# A minibinder against the PAS domain of ArcB

The surface that this minibinder covered on the PAS domain of ArcB, the aerobic respiration control sensor protein of Escherichia coli, had three parts. An exposed β-strand paired with the binder's first strand. On one side of it, a patch formed by the target's N-terminal helix and sheet met the binder's second helix. On the other, the target's C-terminal helix lay against the binder's sheet.

Target sequence: QSSFLRSFLDASPDLVFYRNEDKEFSGCNRAMELLTGKSEKQLVHLKPADVYSPEAAAKVIETDEKVFRHN

Starting binder, 75 residues: MKKYYITIKNPPDLAKEIGLKKEGAYDFYFKVDEDGNILKARVYDYEKDEIIDITKYKKIYNLYVKIILIFLLSQ

A model of the two together, with the target as the first chain:
């Protein structure tokens, strides 16, 4: 059941991930793993600065602030 | 109630559903509760450097978001 849904999501070329209320990574699909070179398990509890280059992390953090400012 | 923050980077099929430009770049952000209900939906438009509130379109994305949440929580 969950393996079917996993296969569906992992067949997607889109980068899909989710984060907790503290904006730490909690999971992702295969496309995200390939981009970052980290498994889903390795991503858990990491932050953008732990995953992306300094410039990319700064952009992600800036965008997060705009998106979540008014929750 | 616990909240989850799902991000989908530049998904052309999702952008197409609400008429965003085919050639544009858009990241989708969904704030969802633990039942998979969409509480808030926003798009970052890279070209305009803008956040667009798309929560009014949540019915279009309900099933997709629920599938993502079920899949991610089943690990």
């Amino acid at each position: 059941q969950s393996s079917f849904l996993r296969s569906f999501l992992d067949a997607s070329p889109d980068l899909v991930f989710y984060r907790n209320e503290d904006k730490e990574f909690s999971g992702c699909n295969r496309a995200m793993e390939l981009l970052t070179g980290k498994s889903e398990k390795q991503l858990v509890h990491l932050k953008p600065a732990d995953v992306y280059s300094p410039e990319a992390a700064a952009k992600v953090i800036e965008t997060d602030e705009k998106v979540f400012r008014h929750n | 109630m616990k909240k989850y923050y799902i991000t989908i980077k530049n998904p052309p099929d999702l952008a197409k559903e609400i008429g965003l430009k085919k050639e544009g770049a858009y990241d989708f952000y969904f704030k969802v509760d633990e039942d998979g209900n969409i509480l808030k939906a926003r798009v970052y438009d890279y070209e305009k450097d803008e956040i667009i509130d798309i929560t009014k379109y949540k019915k279009i994305y309900n099933l997709y978001v629920k599938i993502i949440l079920i899949f991610l929580l089943s690990q």

All structures and changes in binding described here were predicted, not measured. Each variant was made from the running best and compared with it.

## The paired strands and the second helix

The first variant was Thr7Ile/Ile8Leu/Tyr64Ile. In the binder's first strand, Thr7 had paired backbone to backbone with target Phe17 and packed against it, while Ile8 rested on target Val16. Tyr64, in the second helix, had only grazed that valine.

The result was expected to be a weaker binder, and the starting design stayed. The variant could not be placed reliably on the target, so there were no new contacts to explain the loss or single out a change.

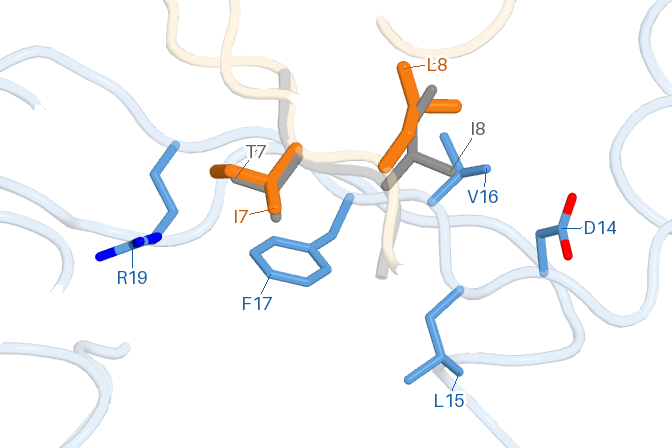
Thr7Ile and Ile8Leu near target Leu15, Val16 and Phe17, with old side chains in gray, new ones in orange and target residues in blue. In every panel, a dashed line is a polar contact in that particular model; the text goes by what most predictions agree on, which may be fewer bonds.

Phe71Leu replaced a ring in the second helix that had touched Leu5, Arg6 and Leu9 of the target's N-terminal helix. This variant was expected to be a stronger binder and became the running best. The leucine still met Arg6 and Leu9, though not Leu5. A smaller hydrophobic side chain may have fitted more easily between the helices, but the contacts alone did not explain the gain.

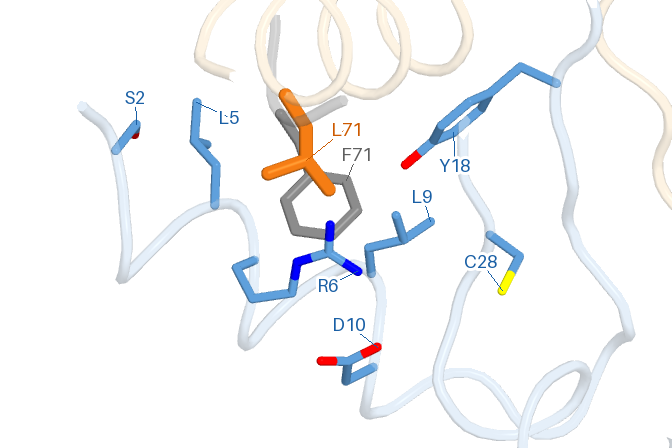
Phe71Leu beside target Leu5, Arg6 and Leu9.

Thr7Ile/Leu73Lys/Gln75Asn altered both the first strand and the binder's C-terminal end. Thr7 had lain on target Phe17, Leu73 had no steady partner, and Gln75 had hydrogen-bonded to target Glu40. A stronger binder was expected, and all three changes were carried forward.

Ile7 preserved the pairing and packing with Phe17, Lys73 reached target Tyr18, and Asn75 kept the bond to Glu40 while touching target Arg6. Elsewhere, a contact with target Asn20 appeared and those with Asp14 and Lys59 disappeared. Isoleucine, like threonine, is β-branched and suits a strand, and lysine's long stem can lie along an aromatic ring. Neither could be credited individually.

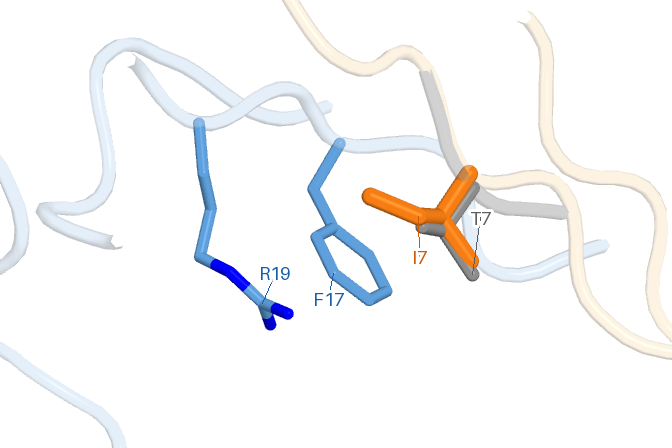
Thr7Ile with target Phe17 and Arg19.

Tyr5Val/Ile7Asp/Ile8Lys fell entirely within the first strand. Tyr5 had paired with the backbone of target Arg19 and touched Asn20, Glu21 and Phe68, while the isoleucines had covered target Phe17 and Val16.

This variant was expected to be a much weaker binder and was discarded. No trustworthy arrangement of the complex emerged. A plausible reason was that charged groups now faced hydrophobic partners, where shedding water is costly, and aspartate is also a poor strand former.

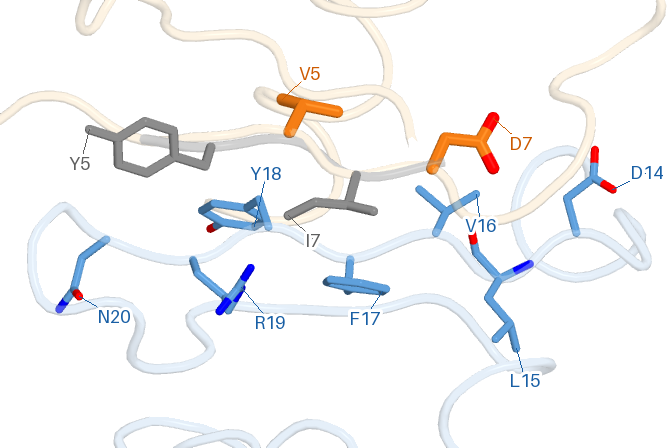
Tyr5Val and Ile7Asp along the target segment from Asp14 to Asn20.

## The two flanks of the strand pair

In Arg42Thr/Glu47Asp/Leu72Phe, both flanks changed together. Arg42, in the third strand, had packed against target Val67 and hydrogen-bonded to its backbone. Glu47 sat in a loop without lasting target contact, and Leu72, in the second helix, had nestled among target Leu9, Tyr18 and Cys28. The expectation was a much weaker binder, so none of these changes was kept.

Thr42 still touched Val67 but lacked the hydrogen bond. Phe72 spread onto target Val16, Phe17 and Gly27 as well, while binder Asn75 lost its bond to target Glu40. Threonine's short reach was a likely cause, although this variant did not isolate it.

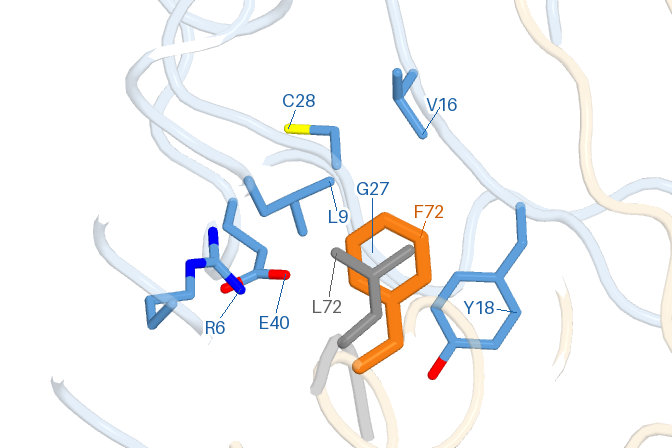
Leu72Phe among target Leu9, Val16, Tyr18, Gly27 and Cys28.

Lys40Trp changed a third-strand residue that had touched the target's terminal Asn71 and bonded to its backbone. It was expected to give a stronger binder, and it joined the running best.

The tryptophan lay on target Val67 and Phe68. Nearby, binder Tyr29 gained packing and a hydrogen bond with target Asp64, and binder Arg42 bonded to the backbone of Phe68, although the first strand lost some packing. The broad indole probably covered this hydrophobic helix face better than lysine could, and may have helped its neighbours settle.

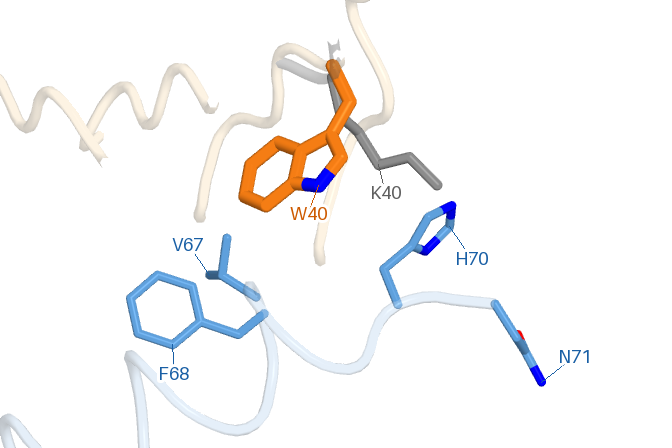
Lys40Trp near target Val67, Phe68, His70 and Asn71.

Ile6Leu moved the branch point of a first-strand side chain that had only brushed target Phe17 and Tyr18. The variant was expected to be a stronger binder and took over as the running best. Leu6 packed against Tyr18. Since the two side chains are isomers, shape was the likely reason: leucine carries its bulk farther from the backbone, apparently within better reach of the ring.

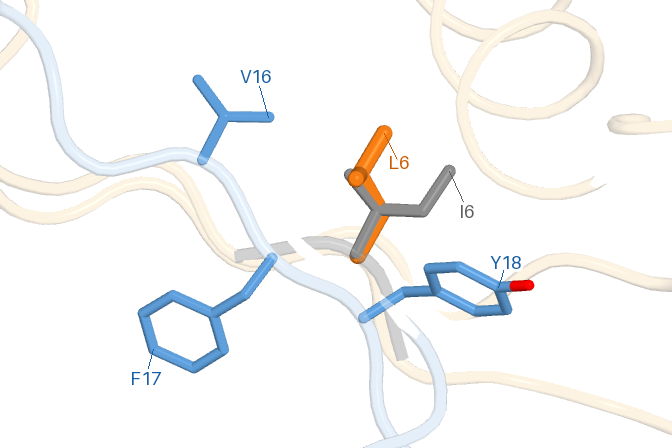
Ile6Leu opposite target Val16, Phe17 and Tyr18.

## Around target Phe68

Tyr5Met exchanged an aromatic side chain for a flexible one. In the running best, Tyr5 touched target Lys23 and Phe68 and paired with the backbone of Arg19. Binding was expected to be about the same, and tyrosine was retained. Met5 held the backbone pairing and the Phe68 contact but let go of Lys23, suggesting that neither the ring nor its hydroxyl contributed much.

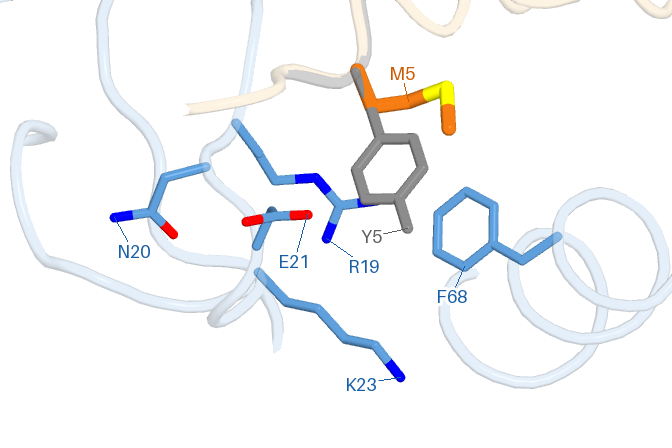
Tyr5Met with target Arg19, Lys23 and Phe68.

Next came Leu20Gly/Trp40Lys/Arg42Val. Binder Leu20 was a loop residue with no stable target contact, and Trp40 had covered target Val67 and Phe68. Arg42 had packed against Val67 and His70 and bonded to the target backbone at Val67, Phe68 and His70. This combination was expected to be a weaker binder and was set aside.

Val42 touched only Val67, and binder Tyr29 lost its hold on target Asp64. Lys40 bonded to the target backbone at Val67, His70 and Asn71, perhaps standing in partly for the arginine. Losing the indole and guanidinium groups probably hurt, though glycine might also have loosened the binder's loop.

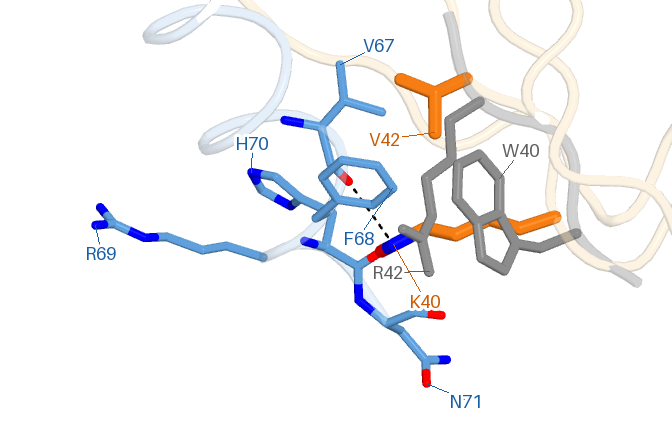
Trp40Lys and Arg42Val beside the target segment from Val67 to Asn71.

Tyr5Gly removed altogether the side chain that had rested on target Lys23 and Phe68. The variant was expected to be neither a stronger nor a weaker binder, and the running best stood.

Gly5 still paired with target Arg19. Binder Tyr29 parted from target Asp64 and Arg42 lost its bond to target Phe68, while binder Lys31 and Trp40 picked up target Asn71. Together with the methionine result, this suggested that position 5 served mainly through its backbone.

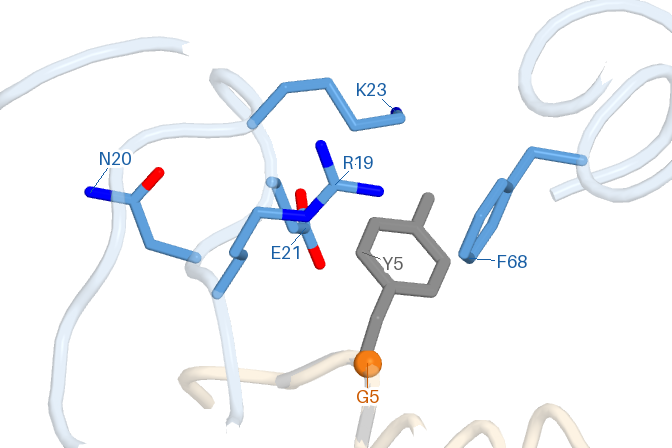
Tyr5Gly near target Arg19, Asn20, Lys23 and Phe68.

## The patch around target Arg6 and Cys28

Leu72Phe was then made alone, enlarging the residue that sat against target Leu9, Tyr18 and Cys28. An about equally strong binder was expected, so leucine stayed.

The ring kept those partners and added target Arg6, Val16 and Gly27, while binder Lys73 came away from Tyr18. The patch seemed to accept extra bulk without rewarding it. This also made Phe72 an unlikely sole cause of the large loss with Arg42Thr/Glu47Asp/Leu72Phe, pointing further toward position 42.

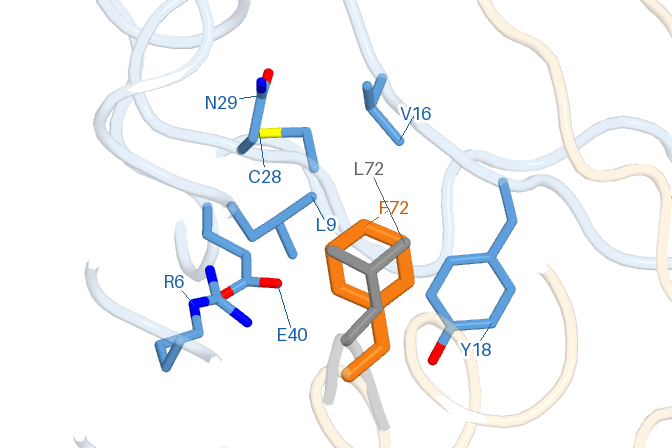
Leu72Phe with target Arg6, Leu9, Val16, Tyr18 and Cys28.

Asn75Lys put a positive side chain on the binder's last residue, which by now only skimmed target Arg6 and Glu40. Expected binding was essentially unchanged, and the change was not adopted.

Lys75 formed a salt bridge with Glu40 and a hydrogen bond to the backbone of target Cys28, but it also lay against the positive Arg6. Repulsion may have offset the attraction, and a salt bridge at a mobile chain end is often worth little.

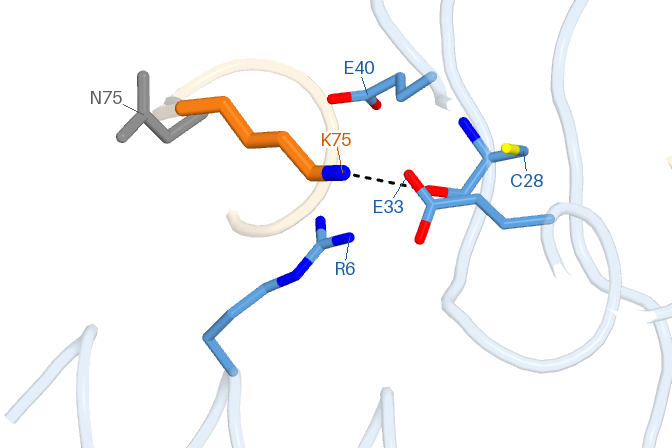
Asn75Lys among target Arg6, Cys28, Glu33 and Glu40.

## Target Phe17 and the C-terminal helix

Ile7Thr/Pro12Lys/Lys48Asp returned threonine to the position that paired with and packed against target Phe17. Binder Pro12 had made only glancing contact with target Asp14, and Lys48 had no regular partner. The variant was expected to bind about as well as the running best, which remained in place.

Thr7 kept both interactions with Phe17, and neither Lys12 nor Asp48 engaged the target steadily. Either β-branched residue appeared adequate at position 7, so the earlier gain that included Thr7Ile need not have come from isoleucine.

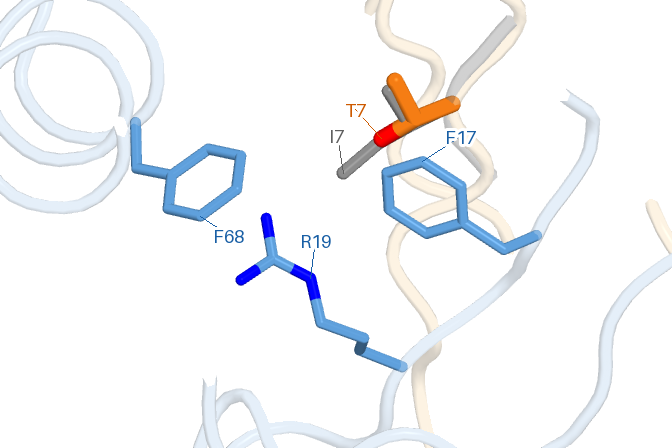
Ile7Thr beside target Phe17, Arg19 and Phe68.

Lys3Arg/Arg42Gln/Ile51His ranged across the binder's sheet. Lys3 had touched target Glu21, Arg42 had bonded to the target backbone at Val67, Phe68 and His70, and Ile51, in the fourth strand, had lain on target Lys66, Val67 and His70. A much weaker binder was expected, and the variant was dropped.

Arg3 still met Glu21, but Gln42 kept only the packing with Val67, and His51 no longer reached His70. Binder Tyr29 also lost target Asp64. Arginine suits the free carbonyl groups at a helix's C-terminal end, and the shorter, neutral glutamine probably could not replace it, though His51 may have shared the blame.

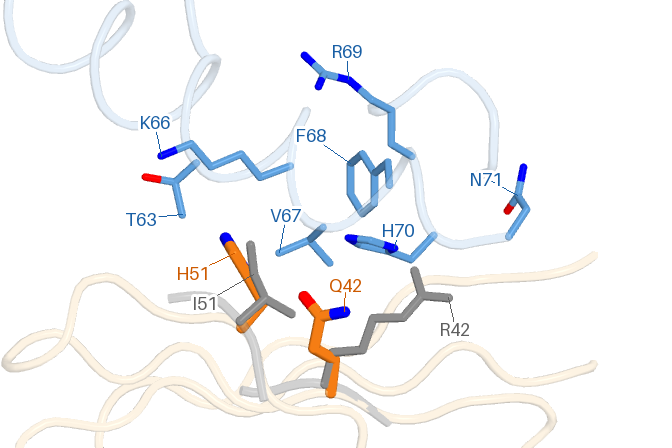
Arg42Gln and Ile51His facing target Lys66, Val67, Phe68 and His70.

Ile7Met/Leu69Gln/Leu72Ser combined one strand change with two in the second helix. Ile7 had lain on target Phe17, Leu69 on target Tyr18, and Leu72 on target Leu9, Tyr18 and Cys28. This was expected to be a weaker binder and was not kept.

Met7 retained the pairing and packing with Phe17 and also reached target Arg19. Gln69, however, had no persistent contact, and Ser72 touched only Tyr18. The likeliest cause was the loss of hydrophobic cover when both leucines became polar.

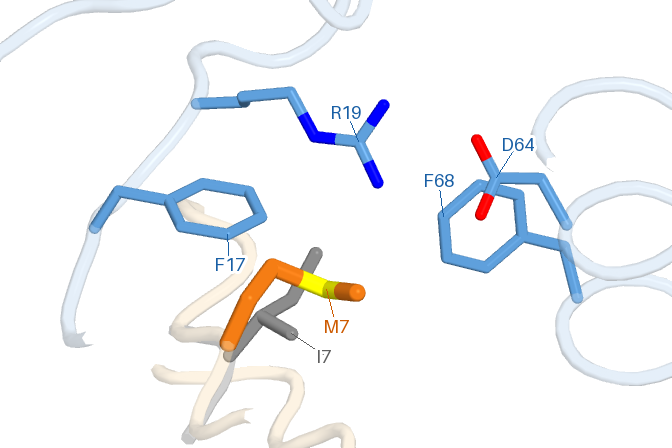
Ile7Met with target Phe17, Arg19, Asp64 and Phe68.

## The interface as a whole

The best design overall was the one completed by Ile6Leu. It carried Ile6Leu/Thr7Ile/Lys40Trp/Phe71Leu/Leu73Lys/Gln75Asn and was expected to be a much stronger binder than the start, with a confidently predicted interface.

Final sequence: MKKYYLIIKNPPDLAKEIGLKKEGAYDFYFKVDEDGNILWARVYDYEKDEIIDITKYKKIYNLYVKIILILLKSN

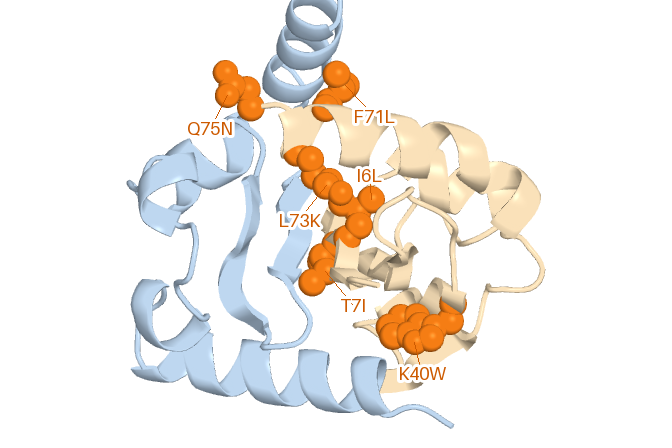
The final complex, with the target in pale blue, the binder in pale orange and the side chains that differ from the start as orange spheres.

The predictions favored a binder strand whose positions 5, 7 and 9 paired with the backbone of target Arg19, Phe17 and Leu15. Along it, leucine at 6 reached target Tyr18, isoleucine or threonine at 7 lay on Phe17, and isoleucine at 8 covered Val16. The side chain at 5 mattered little.

Against the target's C-terminal helix, they favored tryptophan at binder position 40 and arginine at 42, supported by Tyr29 and Ile51. Every variant lacking that arginine was predicted to be weaker, although each also carried other changes. On the opposite flank, they favored leucine over phenylalanine at 71 and hydrophobic residues at 69 and 72, with no benefit from a ring at 72 or a salt bridge at 75. The combinations to avoid were those that put charges at 7 and 8, shortened the side chain at 42, or made 69 and 72 polar.